User: This site on bacterial acyl carrier protein is a hydrophobic patch bordered by acidic and polar side chains. How does a binder cover such a surface while satisfying its rim?

Target: MSNREKLRALIQDVFLLSPDEFRFDLRRDEVETWDSLGVVALAVGVQQIFGYHFSPDEANSITGVQHVMTILSSKGIAFDD

Starting 67-residue minibinder: DDDDADDAAERARIEAVFDAAVDDYLEVLRRNEEKRSLSPRALLEEIVEAKPDRYPPLDARLEARRR

In silico complex, binder last:
């Protein structure tokens, strides 16, 4: 699976989104389930799938799905087609 | 200011449980290969519910909103 597909599946699982609800430009304030538990779940999922460890501060600063991709891209995880 | 203090308090609450939850999550996966198929959120919810003294409800407000 591509890194984009892995991230999509993770985001859908963590935030309980149907395929119709998912967008790569989703913002945290648009997602009701992006709460304290969701933040921790995202962090453990990213660690398990991509091997990158978010600090608590970093995880709390994430503003959306695009922001996640920007952080991971800066660490060498490409989200090309 | 008080708005900044509210943000800092939320961050501190998450920080207090974040590292512990990550450690417990990874240990559960290590001990229980069958749970590797669960979504990260589902497994984390099981862990938090199994240790309520260590992990008070992270989303009590979300539960209240469902009423």
């Amino acid at each position: 699976m591509s890194n984009r597909e892995k991230l999509r599946a993770l985001i859908q699982d963590v935030f309980l989104l149907s395929p119709d609800e998912f967008r790569f430009d989703l913002r945290r304030d648009e997602v009701e389930t992006w709460d304290s538990l969701g933040v921790v779940a995202l962090a453990v999922g990213v660690q398990q799938i991509f091997g990158y460890h978010f600090s608590p501060d970093e995880a709390n600063s994430i503003t959306g799905v695009q922001h996640v991709m920007t952080i991971l891209s800066s660490k060498g995880i490409a989200f090309d087609d | 200011d008080d708005d900044d203090a509210d943000d800092a308090a939320e961050r501190a609450r998450i920080e207090a449980v974040f590292d512990a939850a990550v450690d417990d999550y990874l240990e559960v996966l290590r001990r229980n290969e069958e749970k590797r198929s669960l979504s990260p959120r589902a497994l984390l919810e099981e862990i938090v519910e199994a240790k309520p003294d260590r992990y008070p409800p992270l989303d009590a407000r979300l539960e209240a909103r469902r009423r």

Reply: The starting design lays Phe18, Val22 and Leu44 across the helix carrying target Val40 and Val44, while its Arg41 pairs with target Asp35. All structures here are modeled, so every effect on binding is a prediction rather than a measurement. Each variant is built on and compared with the template, the best binder so far.

User: What do Leu44Tyr and Glu45Trp do?

Reply: They are predicted to be very damaging. Both original residues touch target Leu37, and the leucine also covers target Val40 and Ala41. No reliable pose emerges, perhaps because two large rings crowd this helix.

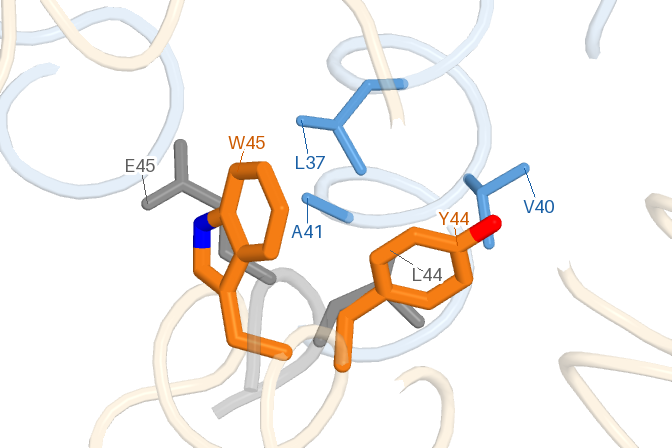
Leu44Tyr and Glu45Trp, with old side chains gray, new ones orange, and target Leu37, Val40 and Ala41 blue. Each close-up shows one of several predicted models, with close polar atoms joined by dashes; the discussion ignores those that don't recur across predictions.

User: What about Ile14Val, Ala21Gly, Tyr25Phe and Asp59Tyr?

Reply: This variant comes out behind in the prediction, and its placement is uncertain. Binder Tyr25 gives up the hydroxyl suited to hydrogen bonding with target Gln48, and glycine may loosen the first helix, but neither effect is isolated.

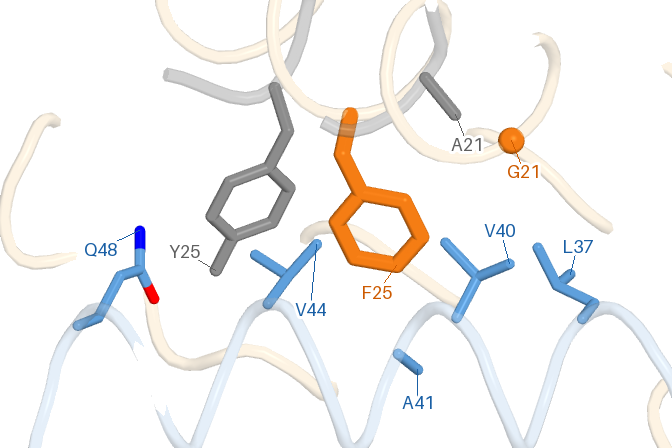
Tyr25Phe and Ala21Gly with target Val40, Val44 and Gln48.

User: And Pro40Tyr, Arg41Phe, Leu44Ile and Asp59Lys?

Reply: The set is predicted to be strongly deleterious. In the template, Pro40 nestles against target Leu10 and Gly45, while Arg41 bonds to the target backbone and Asp35. Phenylalanine cannot supply those polar interactions, which may contribute to the unresolved pose.

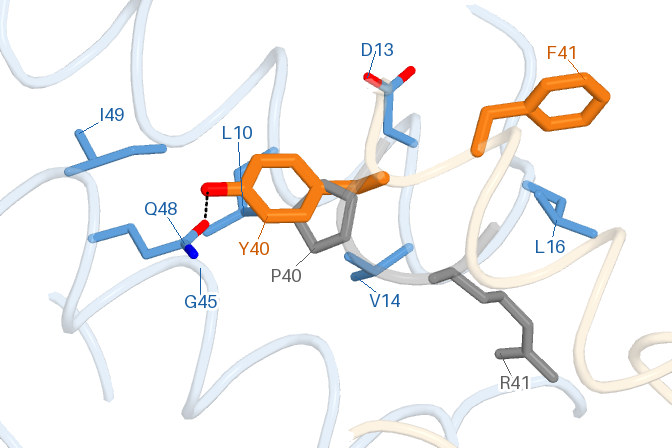
Pro40Tyr and Arg41Phe with target Leu10, Val14 and Gly45.

User: How do Val48Ile and Asp59Ala fare?

Reply: They come out far behind in the prediction, without a dependable pose. Binder Val48 has no lasting target contact and Asp59 only grazes target residues 35 to 37, so the contacts do not explain this.

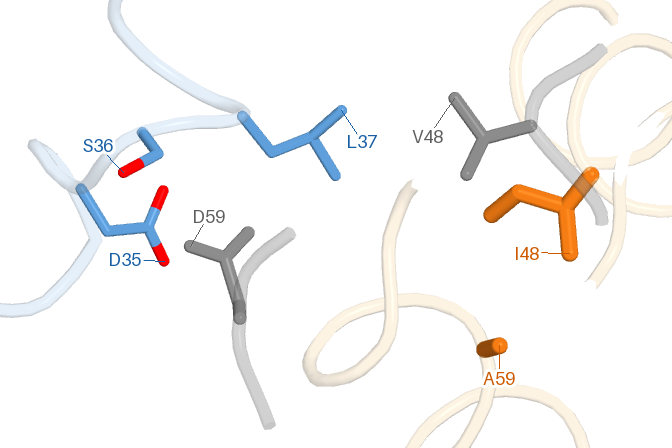
Asp59Ala and Val48Ile overlaid on the template pose, with target Asp35, Ser36 and Leu37.

User: What happens with Phe18Trp and Arg41Tyr?

Reply: The pair is predicted to be very harmful. Binder Phe18 fits among target Val40, Ala43, Pro56 and Ala59, where tryptophan may be too large. The arginine's charge also disappears, and no clear structure distinguishes these explanations.

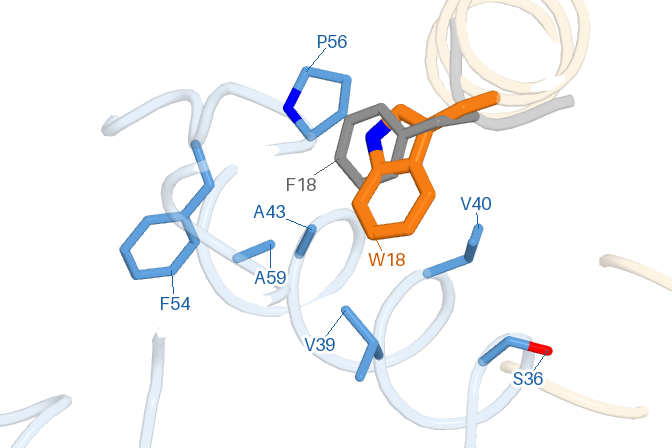
Phe18Trp with target Val40, Ala43, Pro56 and Ala59.

User: What of Tyr25Arg, Pro40Lys, Glu45Lys and Asp59Ser?

Reply: These are predicted to be severely damaging, leaving the pose undefined. Positive charge might seem suited to an acidic protein, but here it replaces side chains lying against target Val44, Leu10 and Leu37, probably poor neighbors for it.

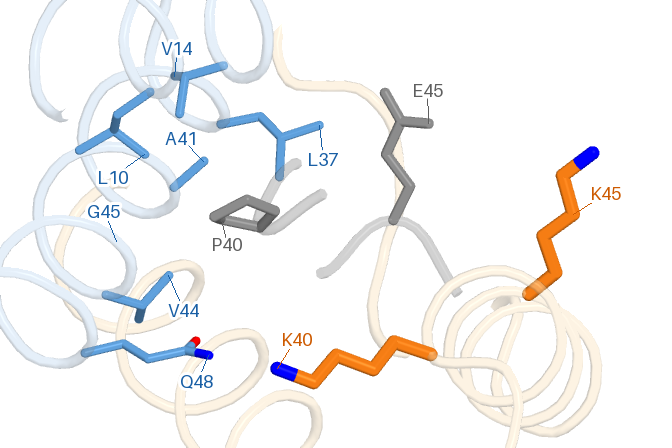
Pro40Lys and Glu45Lys overlaid on the template pose, with target Leu10, Leu37 and Gly45.

User: And Arg41Pro, Leu58Glu and Arg65Tyr?

Reply: The prediction puts them far behind, with no settled arrangement. The side chains forming salt bridges to target Asp35 and Glu32 are gone, and a carboxylate replaces the leucine against target Leu37. Any of these could be costly.

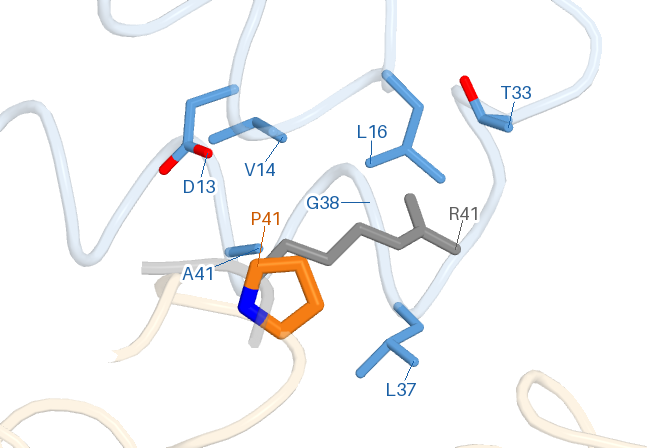
Arg41Pro with target Val14, Leu16, Thr33 and Leu37.

User: What do Arg11Ala, Tyr25Phe, Glu33Pro and Asp59Tyr do?

Reply: They are predicted to be advantageous, and this variant becomes the template. Binder Phe25 keeps the contact with target Val44 and rests against Gln48 instead of hydrogen bonding to it. The other replacements make little or no contact. Elsewhere, binder Leu44 reaches target Val44 and binder Asp19 meets target Pro56, so broader packing may account for the gain.

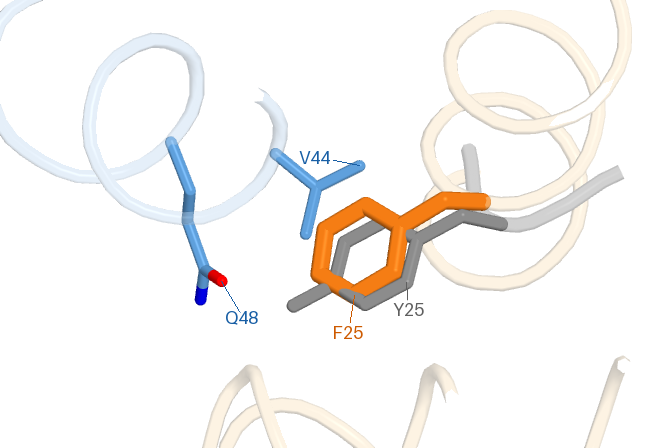
Tyr25Phe with target Val44 and Gln48.

User: How about Val22Ala, Phe25Met, Glu45Gln and Leu58Val?

Reply: This combination is predicted to be highly deleterious. Template Val22 and Phe25 cover target Val44, while binder Leu58 spans target Ser36, Leu37 and Val40. Smaller side chains could leave gaps, though the variant's pose is too uncertain to show them.

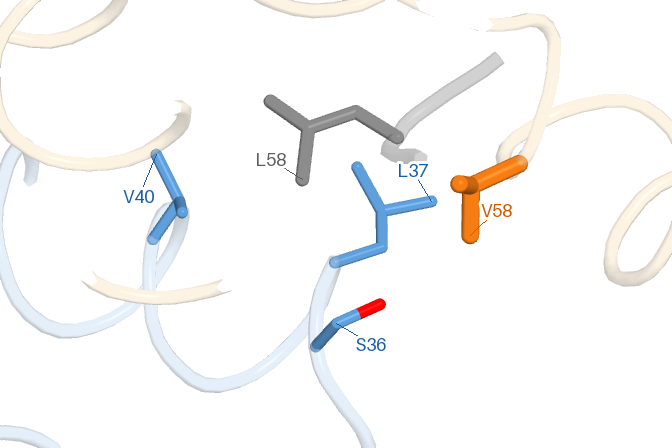
Leu58Val overlaid on the template pose, with target Ser36, Leu37 and Val40.

User: And Ile14Val, Glu15Ala, Leu26Met and Asn32Asp?

Reply: They come out ahead in the prediction and are all carried forward. Binder Val14 and Met26 preserve contacts with target Ser36 and Gln47, respectively. Losing binder Glu15 plausibly relieves repulsion from target Asp57. Binder Asp19 also gains a hydrogen bond to target His53, and binder Arg61 a salt bridge to target Asp35.

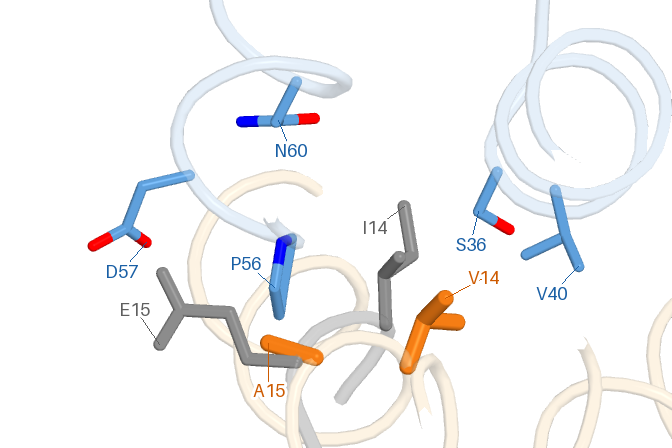
Ile14Val and Glu15Ala with target Ser36, Pro56 and Asp57.

User: What follows from Phe25Tyr, Met26Arg, Arg41Phe and Leu58Ile?

Reply: The variant is predicted to be very harmful and lacks a credible pose. Template Arg41 hydrogen bonds to the backbone of target Val14, and binder Leu58 covers target Leu37 and Val40. Disturbing either could matter.

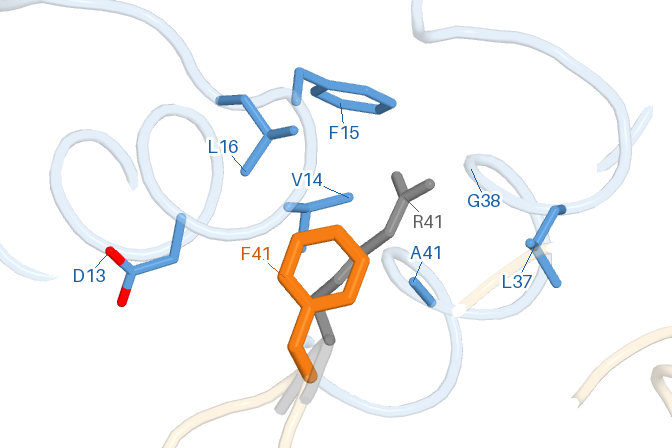
Arg41Phe with target Asp13, Val14 and Leu37.

User: What about Ala12Arg and Leu29Ala?

Reply: Together they are predicted to be beneficial, and both enter the template. Binder Arg12 has no persistent partner, Ala29 only brushes target Gln48 where leucine packed, and the hydrogen bond to target His53 disappears. These contacts leave the gain unexplained.

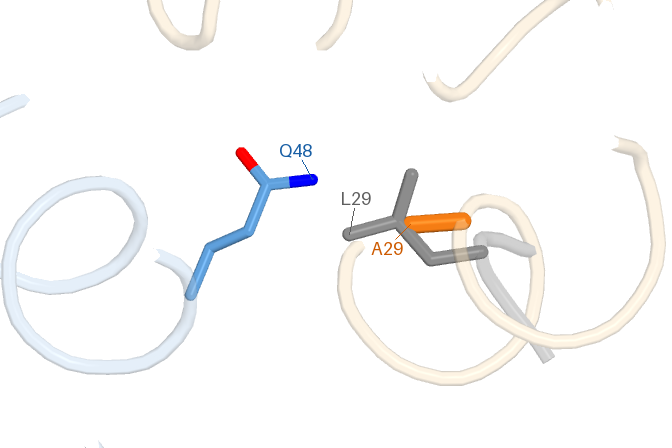
Leu29Ala with target Gln48.

User: And Val14Ile, Val22Phe, Arg41Phe and Arg65Glu?

Reply: They fall far behind in the prediction, with no trustworthy placement. Template Arg65 now pairs with target Asp35, which glutamate would probably repel. Phenylalanines may also fit poorly where binder Val22 meets target Val44 and binder Arg41 meets target Asp13.

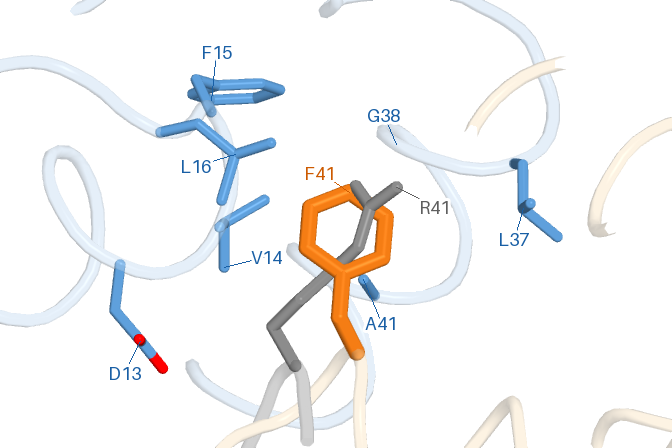
Arg41Phe with target Asp13, Val14 and Leu16.

User: How do Met26Tyr, Arg41Ile, Leu58Trp and Leu62Phe fare?

Reply: They are predicted to be strongly damaging. Both template leucines lie against target Leu37, and the methionine against target Gln47 and Gln48. Aromatic bulk may overfill these spots, compounding the arginine's loss, but the new contacts are unresolved.

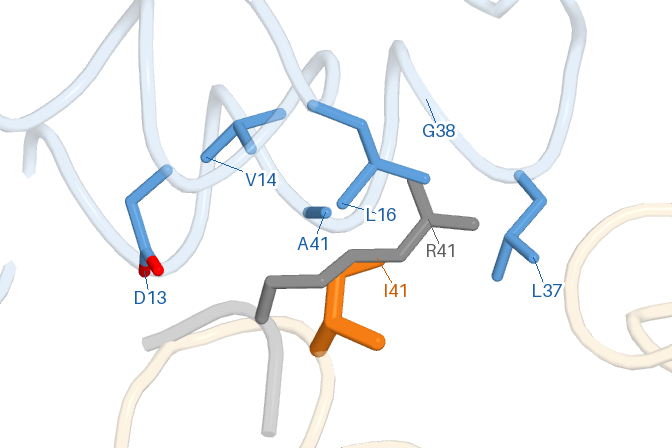
Arg41Ile with target Asp13, Val14 and Leu16.

User: What do Asp1Asn, Ala16Leu and Ala21Val do?

Reply: This set is predicted to be helpful and joins the template. Binder Val21 skims target Val40 much as alanine does, and the other two positions have no sustained contact before or after. The contacts offer no clear reason.

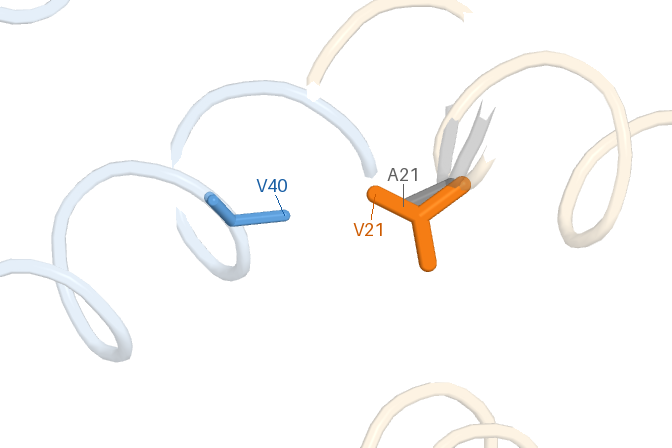
Ala21Val with target Val40.

User: And Glu10Lys, Asp19Phe, Ser39Tyr and Arg65Asp?

Reply: The prediction leaves them far behind, without a definite pose. Template Glu10 and Ser39 hydrogen bond to target Ser36 and Asp13, respectively, while binder Arg65 engages target Asp35 and the Thr33 backbone. Reversed charges and added bulk likely disrupt this polar rim.

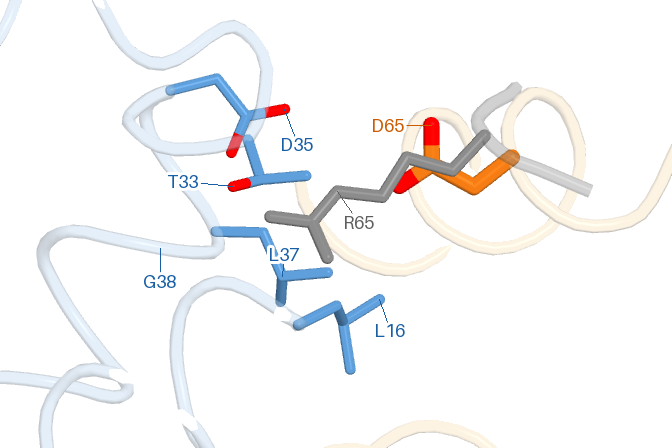
Arg65Asp with target Thr33, Asp35 and Leu37.

User: What happens with Val14Gln, Asp19Trp and Val21Leu?

Reply: They are predicted to be highly deleterious. Binder Trp19 and Leu21 gain packing against target Pro56 and Val40, respectively. However, binder Gln14 and Glu10 lose touch with target Ser36, as does binder Phe18 with target Phe54. The added bulk may shift the first helix, sacrificing more useful contacts.

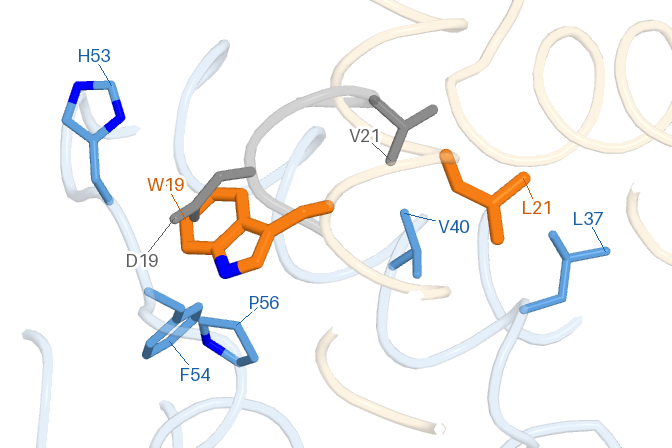
Asp19Trp and Val21Leu with target Val40, Phe54 and Pro56.

User: How about Glu10Asp, Arg41Glu, Leu44Ile and Leu58Met?

Reply: These are predicted to be very harmful, and no convincing pose emerges. Template Arg41 now forms a salt bridge with target Asp13, so glutamate probably brings repulsion. Isoleucine's branching may also suit target Val40, Ala41 and Val44 less than leucine's.

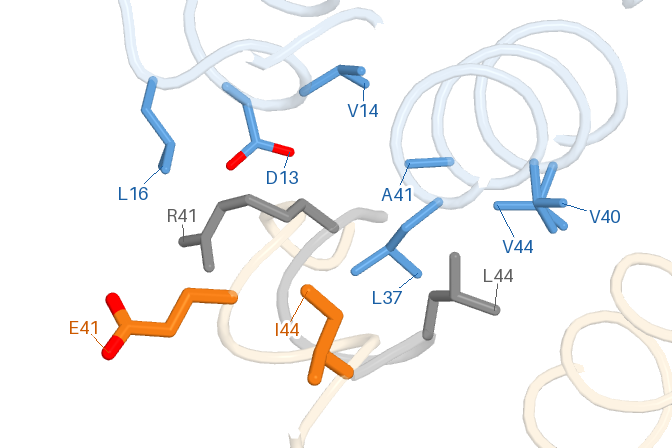
Leu44Ile and Arg41Glu overlaid on the template pose, with target Asp13, Val40, Ala41 and Val44.

User: Which design is best overall?

Reply: The template that takes in Asp1Asn, Ala16Leu and Ala21Val, which comes out far ahead of the start in the prediction.

Its sequence: NDDDADDAAEARRVALVFDAVVDDFMEVARRDPEKRSLSPRALLEEIVEAKPDRYPPLYARLEARRR

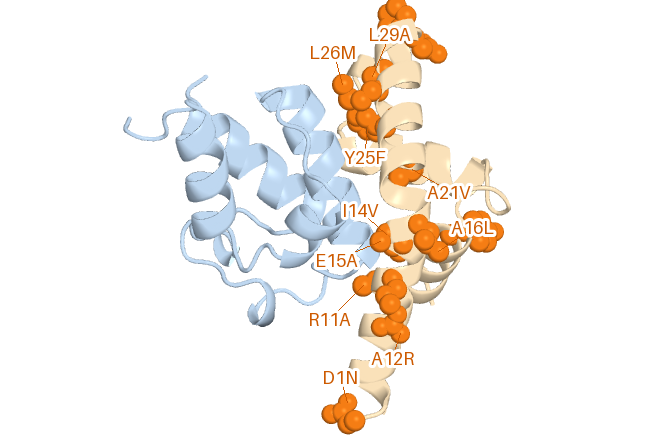
The final complex, with the target pale blue, the binder pale orange and side chains differing from the start as orange spheres.

User: What does this target want from a binder?

Reply: The predictions favor a closely fitted hydrophobic center. Binder Phe18 supplies a ring between target Val40 and Pro56; binder Val22, Phe25 and Leu44 surround target Val44; and binder Leu58 and Leu62 cover target Leu37. The binder's compact Pro40 sits against target Gly45, and its flexible Met26 along target Gln47 and Gln48.

At the rim, they favor binder Arg41 facing target Asp13, binder Arg61 and Arg65 facing target Asp35, and hydrogen bonding side chains at binder positions 10 and 39. A small neutral residue appears to suit binder position 15, near target Asp57.

They disfavor enlarging or trimming the central side chains, putting charge against the hydrophobic patch, and aiming acids at the target's aspartates. Every variant lacking binder Arg41 comes out far behind, although replacements always come in groups, so each preference for a single position remains an inference.